# Fitting an antibody to the polar face of a cystatin domain

This site poses a problem of polar chemistry. A helix ends in a loop bearing serines and glutamates, while nearby strands display arginine, lysine and glutamine. A binder must meet opposite charges in different places and compensate for the water it strips from exposed polar groups.

The target is a cystatin domain-containing protein from Triparma, possibly one domain of it: MTSTVTSPVCGGHSAVEITEDVIALAVSLKSDVENTLSSEFETFEPVGMTTQVVAGTVYHVKINTGSDHVHARIFKPLPHTGAPATLQKAVGGFSAEDAIAPL

The starting binder is an antibody Fv: VH: QVQLVESGPGRVKPSQTLSLTCTVSGDSIIRSGYYWNWIRQPAGKELEWIGRISSSGRAFYNPSLKSRVTISVDRSKNEFSLTLNSVTAADTAVYFCGRTRGYGPFDYWGQGTLVTVSS VL: AIQMTQSPSTLSASVGDRVTITCRASQDIHDNFAWYQQKPGKAPKLLIYDATRLESGVPTRFSGSGSGTEFTLTISSLQPDDFASYYCQQNYRGLTFGRGTKVEIK

Backbone model:
């Protein structure tokens, strides 16, 4: 019980294995990431993530772009809202060894 | 610690080409995920982003200047450069170089260099 | 392009005053936003990044708040070193600066 500490209010971020649905979500936002970073990526491979439950889910996705890694903050609203997921922030210049963390 | 230093002529004649170089120390210009920018500020006026170049050599420009501007990198000298064609008096400004991750914020700025466009 | 509307353009204040400067984005930029201080003849200095995070070495009297479209820089008790120009900047899509706010001695 006491070996795990998370916020008792809103959800903390949990590191989990990236799933096929989050890979697809991140790929669907590729052009937004490219726009944010003024880049065109030949490689765009999501390789890691964290999640945070809010009124929906905030993902931080680690993406291998070939030359570096990008960390992207993506908000996916609750499914019943019908609202689309959005890219909130993207930061490049990470290495493969940099752990994903909240942006 | 990262330092950026602008260099180039302080005066350029109208209709000619302005050329500036930013020398980078304490960091590698080829390091992925960082962008190398040019910004200018006319006396008493707003900061204007000119453009940037990535470690891969891809440049991106302010649309208002795109037709006249080129930014390039010299990997062997750890430098990046600005070329602005067909200058007029409106191009008189202090020119800064700066580093960002993505579109910014700018975490390092050069000290700036005044370029005057006059006959 | 995302427009940044900064106000006021000029602000007169005395040492010890609480100073508030605002910046409005033309669209939702989340927290992709920064504040800079610039003194005459000097390069801008980063104060606040990600809308609310204080840059290392910046005095705690500076604070940033806001997200989405409305952003505020607050100086809780103005000091002589704080008479300068302040610029907001978005970094969500492209890169756009506000027109600046000059903070002058009253």
């Amino acid at each position: 019980m006491t070996s795990t500490v998370t916020s008792p209010v809103c959800g903390g971020h949990s590191a989990v294995e990236i799933t096929e649905d989050v890979i697809a979500l991140a790929v669907s936002l590729k052009s937004d990431v490219e726009n944010t970073l003024s880049s065109e990526f030949e490689t765009f491979e999501p390789v890691g993530m964290t999640t945070q439950v809010v009124a929906g889910t905030v993902y931080h996705v680690k993406i291998n772009t070939g030359s570096d890694h990008v960390h992207a903050r993506i908000f996916k609203p609750l499914p019943h809202t019908g609202a689309p997921a959005t890219l909130q922030k993207a930061v490049g210049g990470f290495s493969a060894e940099d752990a994903i963390a909240p942006l | 610690q990262v330092q950026l230093v602008e260099s180039g002529p302080g005066r350029v004649k109208p209709s000619q080409t302005l050329s500036l170089t930013c020398t980078v120390s304490g960091d590698s210009i080829i390091r992925s995920g960082y962008y190398w920018n040019w910004i200018r500020q006319p006396a008493g006026k707003e900061l204007e982003w000119i453009g940037r170049i990535s470690s891969s050599g891809r440049a991106f420009y302010n649309p208002s200047l795109k037709s006249r501007v080129t930014i390039s990198v010299d990997r062997s000298k750890n430098e990046f450069s600005l070329t602005l064609n067909s200058v007029t008096a409106a191009d008189t400004a202090v020119y800064f170089c700066g580093r960002t991750r993505g579109y910014g914020p700018f975490d390092y700025w050069g000290q700036g260099t005044l370029v005057t466009v006059s006959s | 392009a995302i427009q940044m509307t900064q106000s006021p353009s000029t602000l007169s204040a005395s040492v010890g005053d609480r100073v508030t400067i605002t910046c409005r984005a033309s669209q939702d930029i989340h927290d992709n936003f920064a504040w800079y201080q610039q003194k005459p003849g000097k390069a801008p200095k980063l104060l606040i990044y990600d809308a609310t995070r204080l840059e290392s070495g910046v005095p705690t009297r500076f604070s940033g708040s806001g997200s989405g479209t409305e952003f505020t820089l607050t100086i809780s008790s103005l000091q002589p070193d704080d008479f300068a120009s302040y610029y907001c900047q978005q970094n969500y899509r492209g890169l756009t600066f506000g027109r600046g706010t000059k903070v002058e001695i009253k």

Numbering runs sequentially along each chain. Residues marked heavy or light belong to the binder. All structures and binding effects here are computed, and only experiments could confirm them. Each mutant is built from and compared with the incumbent, the best design so far.

## The light chain along the strand

Mutant 1. Light H30 and Y92 both rest against target Q88, and Y92 hydrogen-bonds to the backbone of target L87. What happens with light H30Y and Y92H?

Result: The exchange is predicted to weaken binding. Both rings still touch Q88, but H92 bonds to its backbone instead of L87's, and light R93 leaves target N35. The shorter histidine may fit these surroundings less well.

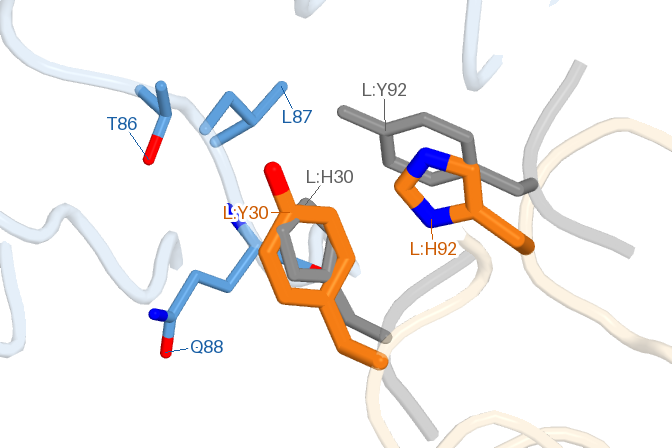
Light Y92H and H30Y beside target T86, L87 and Q88, with old side chains gray, new ones orange and target residues blue. In every panel, a dashed line is a polar contact in that particular model; the description keeps to bonds found in a majority of the models.

Mutant 2. Heavy Y103 grazes target L37. What if heavy Y103R joins light H30Y and Y92H, the mutations flanking target Q88?

Result: This is expected to be a much weaker binder. No reliable pose emerges, so contacts cannot explain the loss.

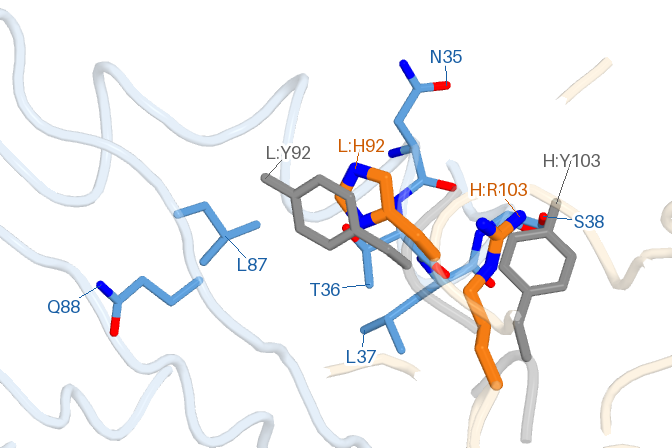
Heavy Y103R and light Y92H, overlaid on the earlier pose, with target N35 to S38, L87 and Q88.

Mutant 3. Heavy P105 and light N91 make no lasting target contact, while light H30 touches target Q88. How do heavy P105Y, light H30Y and light N91H fare?

Result: Together they are predicted to strengthen binding, and this becomes the incumbent. Y30 keeps the Q88 contact, H91 brushes target T36 and K89, and Y105 still has no steady partner. Heavy R58 trades a backbone bond for a salt bridge with target E40, and heavy R52 and F60 add packing on that loop. The benefit may be partly indirect.

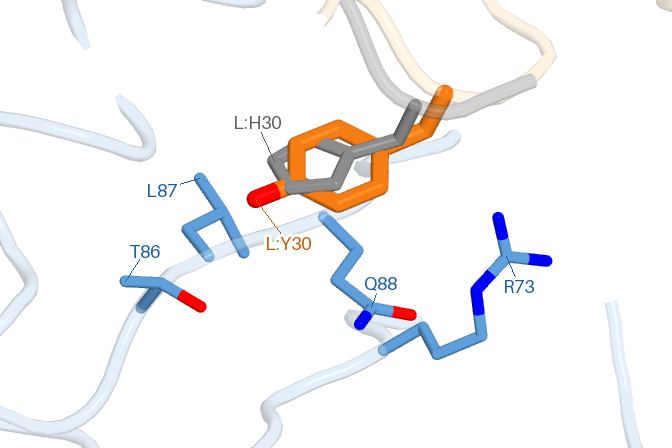
Light H30Y near target R73, T86, L87 and Q88.

## The CDR3 loops and the helix end

Mutant 4. Heavy Y103 now lies against target L37 and G92 and bonds to target D68. Light Y92 contacts target T36, L87 and Q88, and heavy S54 has no steady partner. What follows from heavy S54N, heavy Y103R and light Y92H?

Result: Binding is predicted to weaken. R103 touches target V91 but gives up D68 and brings positive charge near target K89, which loses hydrogen bonds to light D31 and N32. H92 drops the L87 bond, and N54 finds no partner. The forfeited bonds may account for the decline.

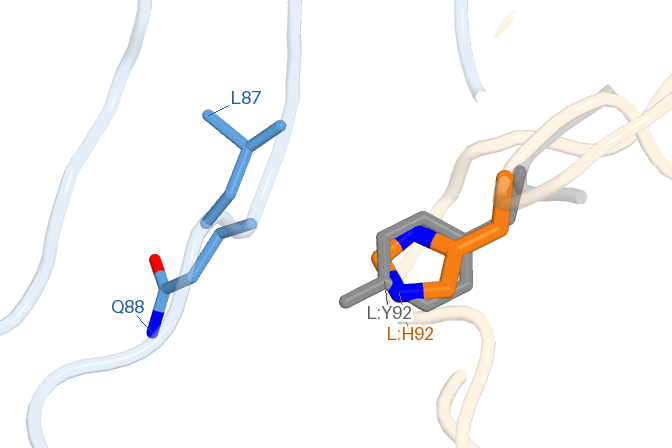
Light Y92H beside target L87 and Q88.

Mutant 5. Light R93 pairs with target D32 and contacts N35 and T36, while light Y92 reaches target T36, L87 and Q88. Heavy G104 and light L95 lack steady contacts. What about heavy G104P with light Y92H, R93F and L95I?

Result: The combination is expected to be a stronger binder and takes over as incumbent. P104 settles on target L37, F93 rests on N35, and I95 grazes target S38. Heavy R52 gains bonds to target S39 and the S38 backbone. The D32 salt bridge goes, heavy Y103 loses D68, and H92 keeps only its backbone bond to T36. Nonpolar packing at the helix end, perhaps with a loop stiffened by proline, may outweigh these losses.

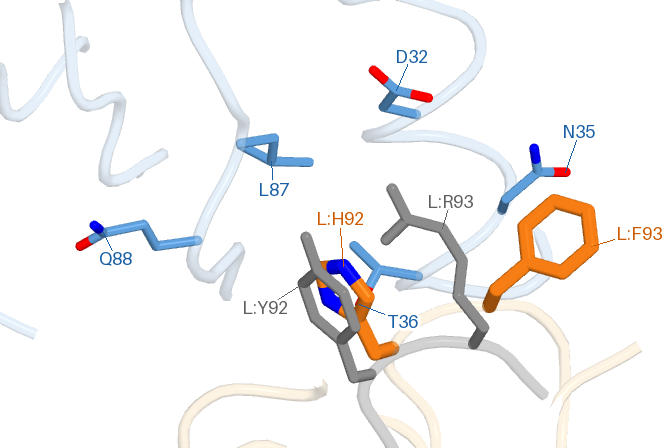
Light Y92H and R93F with target D32, N35, T36, L87 and Q88.

Mutant 6. Heavy P104 covers target L37, light H91 and H92 bond to target T36, and light F93 touches target N35. How does the interface respond to heavy P104T with light H91N, H92Y and F93N?

Result: These mutations are predicted to weaken binding. Y92 recovers target L87 and Q88, but T104 leaves L37, and N91 and N93 only skim the helix. Heavy R52 also loses bonds to target S38 and S39. A close fit at the helix end seems to matter more than tyrosine's reach.

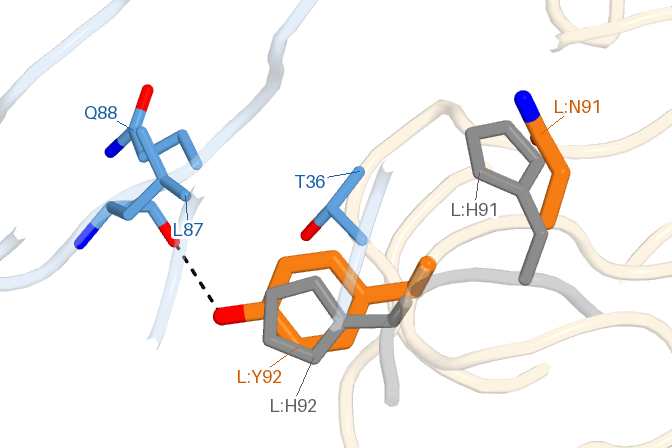
Light H92Y and H91N near target T36, L87 and Q88.

## Light CDR1 and its neighbors

Mutant 7. Light Y30 lies against target Q88, and light G94 bonds to target N35, backbone to backbone. What do light Y30L and G94N do?

Result: A large weakening of binding is predicted. Both contacts survive, yet light D31 loses its salt bridge with target R73, and light N32 its bonds to target Q88 and K89. Losing the ring or the flexible glycine may shift the light chain.

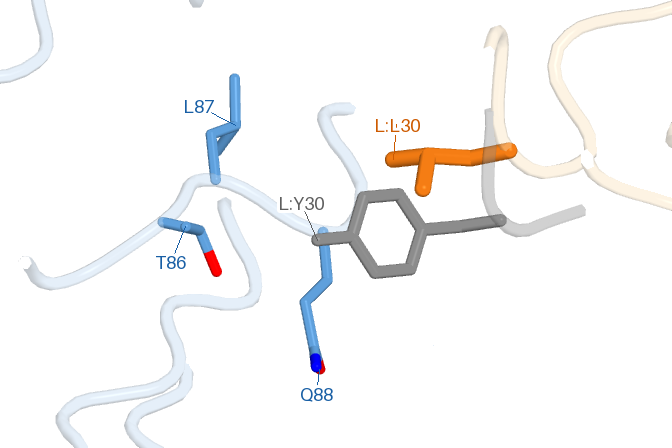
Light Y30L beside target T86, L87 and Q88.

Mutant 8. Heavy R52 bonds to target L37, S38 and S39, and heavy F60 covers target S38 to E40. Heavy Y103 touches target V91, and light Y30 target Q88. What comes of heavy R52L, F60K and Y103W with light Y30R?

Result: The mutant is expected to be a far weaker binder, and its placement is uncertain. Leucine cannot supply arginine's hydrogen bonds, a plausible cost, although no mutation is tested alone.

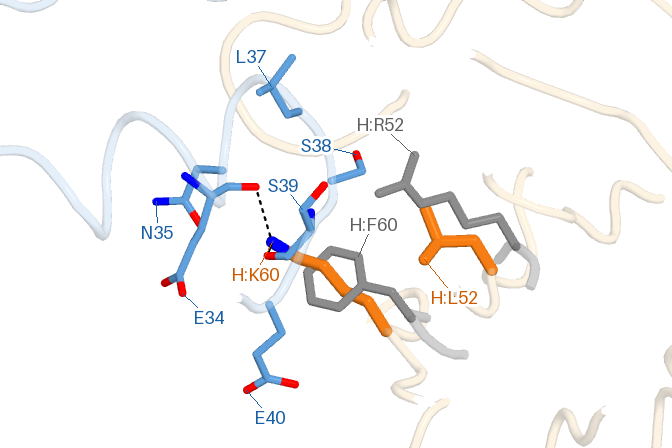
Heavy F60K and R52L with target E34, N35 and L37 to E40.

Mutant 9. Light Y30 touches target Q88, light N32 bonds to target K89 and the Q88 backbone, and light I95 grazes target S38. How do light Y30H, N32L and I95Q compare?

Result: They are predicted to weaken binding. H30 stays on Q88 and Q95 gains a bond to S38, but L32 merely leans on K89, and light D31 loses target R73. The strand's polar groups probably miss the asparagine amide.

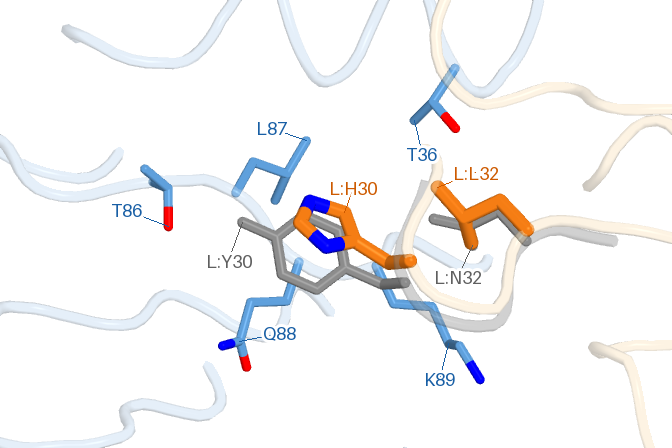
Light N32L and Y30H near target T36 and T86 to K89.

Mutant 10. Light D31 bridges target R73 and K89. Heavy F60 covers target S38 to E40, light Y30 touches target Q88, and light G94 bonds to target N35. What is the effect of heavy F60L with light Y30W, D31V and G94Q?

Result: Predicted binding weakens sharply, with no dependable pose. Valine cannot balance the basic R73 and K89, which may contribute alongside the other mutations.

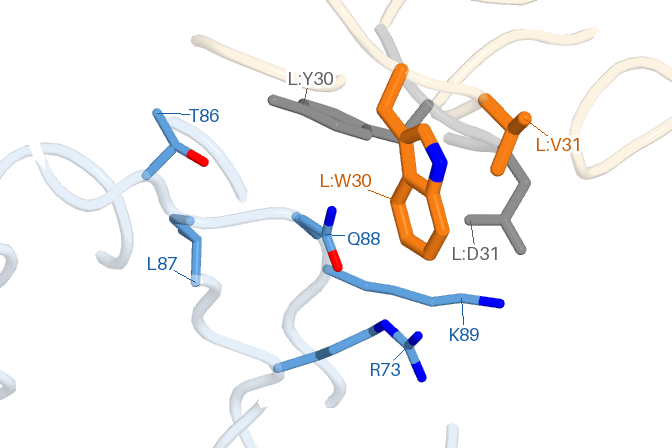
Light Y30W and D31V with target R73 and T86 to K89.

## Heavy CDR2 and the loop after the helix

Mutant 11. Heavy R58 now pairs with target E42, and heavy Y103 rests on target V91. What happens with heavy R58K and Y103R?

Result: The pair is predicted to strengthen binding and is carried forward in the new incumbent. K58 keeps the salt bridge, and R103 packs on V91 despite the nearby positive charge of target K89. Unlike in mutant 4, tyrosine has no bond to target D68 to lose, which may make its replacement cheaper. The contacts do not explain the gain itself.

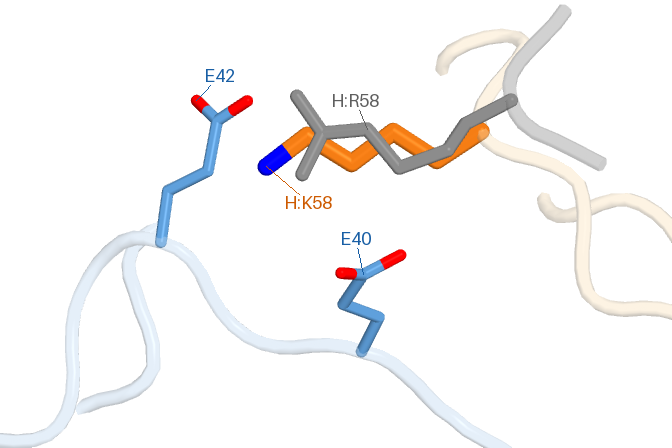
Heavy R58K near target E40 and E42.

Mutant 12. Heavy F60 covers target S38 and S39, and light D31 pairs with target R73 and K89. What do heavy F60E and light D31K bring?

Result: A much weaker binder is expected, and no convincing pose forms. Repulsion is a likely cause, since glutamate would approach an acidic loop and lysine a basic patch.

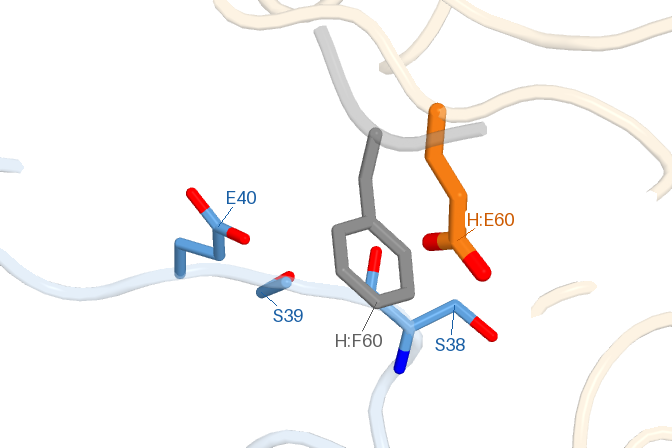
Heavy F60E beside target S38, S39 and E40.

Mutant 13. Heavy R52 bonds to target S39 and the L37 and S38 backbone. Heavy S32 brushes target S67, and light I95 target S38. How do heavy S32A, heavy R52V and light I95L fare?

Result: Weaker binding is predicted. A32 and L95 keep their glancing contacts, while V52 touches S38 without hydrogen bonding. Light N32 and G94 also lose bonds to target K89 and N35. Arginine's missing donors are the likeliest reason.

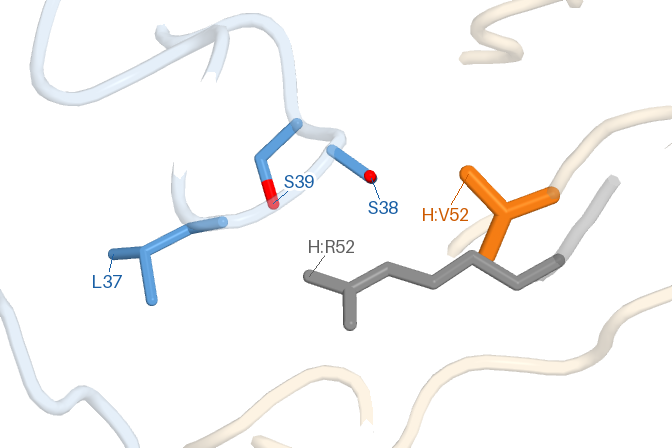
Heavy R52V with target L37, S38 and S39.

Mutant 14. Heavy S32 skims target S67, and light Y30 lies against target Q88. What follows from heavy S32N and light Y30S?

Result: This is expected to be a weaker binder. Heavy N32 still only skims S67, and light S30 replaces packing with a bond to the Q88 backbone. That bond may be worth less than the ring's broad surface.

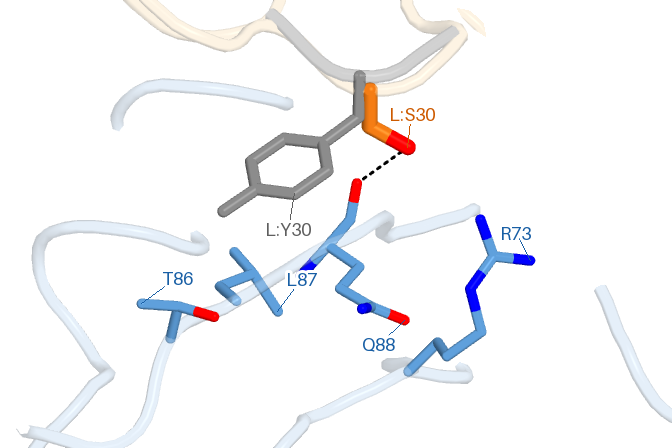
Light Y30S near target R73, T86, L87 and Q88.

Mutant 15. Heavy S32 grazes target S67, heavy R52 bonds to target L37 through S39, heavy R103 touches target V91, and light D50 pairs with target K89. What about heavy S32I, R52Y and R103Y with light D50I?

Result: These are predicted to weaken binding greatly, and the pose is unresolved. Removing both R52's donors and D50's charge could loosen the loop and the strand at once.

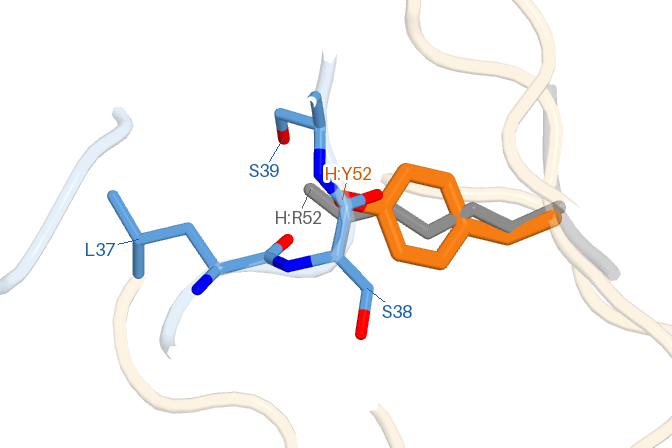
Heavy R52Y, overlaid on the earlier pose, with target L37, S38 and S39.

## Around the end of the strand

Mutant 16. Heavy F60 covers target S38 and S39, and heavy G102 shares a backbone hydrogen bond with target G92. How does binding respond to heavy F60Y and G102K?

Result: It is predicted to weaken. Existing contacts persist, Y60 adds a bond to target N35, and K102 spreads over target V91 to G93. The contacts leave this unexplained, though loop strain or the cost of burying polar groups could contribute.

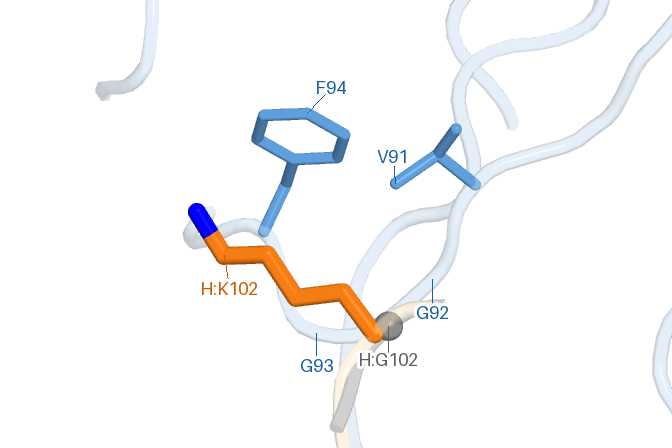
Heavy G102K beside target V91, G92, G93 and F94.

Mutant 17. Heavy G33 has no steady contact, while light H91 bonds to both the side chain and backbone of target T36. What do heavy G33V and light H91K do?

Result: The mutant is expected to be a far weaker binder. V33 grazes target G93, K91 retains only its own backbone's bond to T36, and light N32 loses target K89. Lysine probably cannot reproduce histidine's bonding geometry, and it adds positive charge near K89.

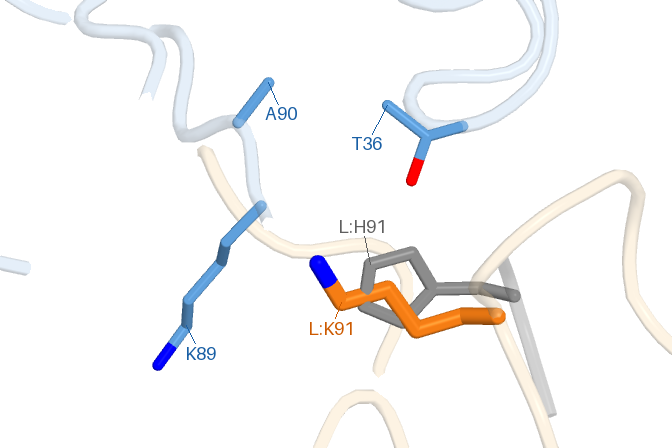
Light H91K near target T36, K89 and A90.

## What the target wants

The best design is mutant 11, expected to be a far stronger binder than the start, with a confidently modelled interface. It carries heavy R58K, Y103R, G104P and P105Y, and light H30Y, N91H, Y92H, R93F and L95I.

Its sequence is: VH: QVQLVESGPGRVKPSQTLSLTCTVSGDSIIRSGYYWNWIRQPAGKELEWIGRISSSGKAFYNPSLKSRVTISVDRSKNEFSLTLNSVTAADTAVYFCGRTRGRPYFDYWGQGTLVTVSS VL: AIQMTQSPSTLSASVGDRVTITCRASQDIYDNFAWYQQKPGKAPKLLIYDATRLESGVPTRFSGSGSGTEFTLTISSLQPDDFASYYCQQHHFGITFGRGTKVEIK

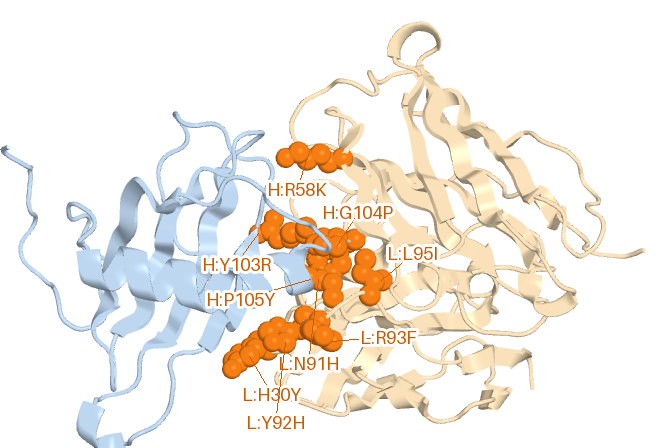
The final complex, with the target pale blue, the binder pale orange and side chains that differ from the start as orange spheres.

Because the mutations come in groups, individual preferences remain inferences. Along the strands, the predictions favor acids at light 31 and 50 for target R73 and K89, asparagine at light 32 for K89 and the Q88 backbone, and tyrosine at light 30 against Q88.

At the helix end, they favor histidine at light 91 for target T36, phenylalanine at light 93 on target N35, and proline at heavy 104 on target L37. On the following loop, they favor arginine at heavy 52 for hydrogen bonds to target L37 through S39, phenylalanine at heavy 60 over the serines, and a positive side chain at heavy 58 for target E42. Light H92 and heavy R103 appear in both gains and losses, so their value may depend on their neighbors.

The predictions argue against removing the light-chain acids, placing an acid at heavy 60, giving heavy 52 or light 32 a nonpolar side chain, or replacing the glycines at light 94 and heavy 102, whose backbones bond directly to the target.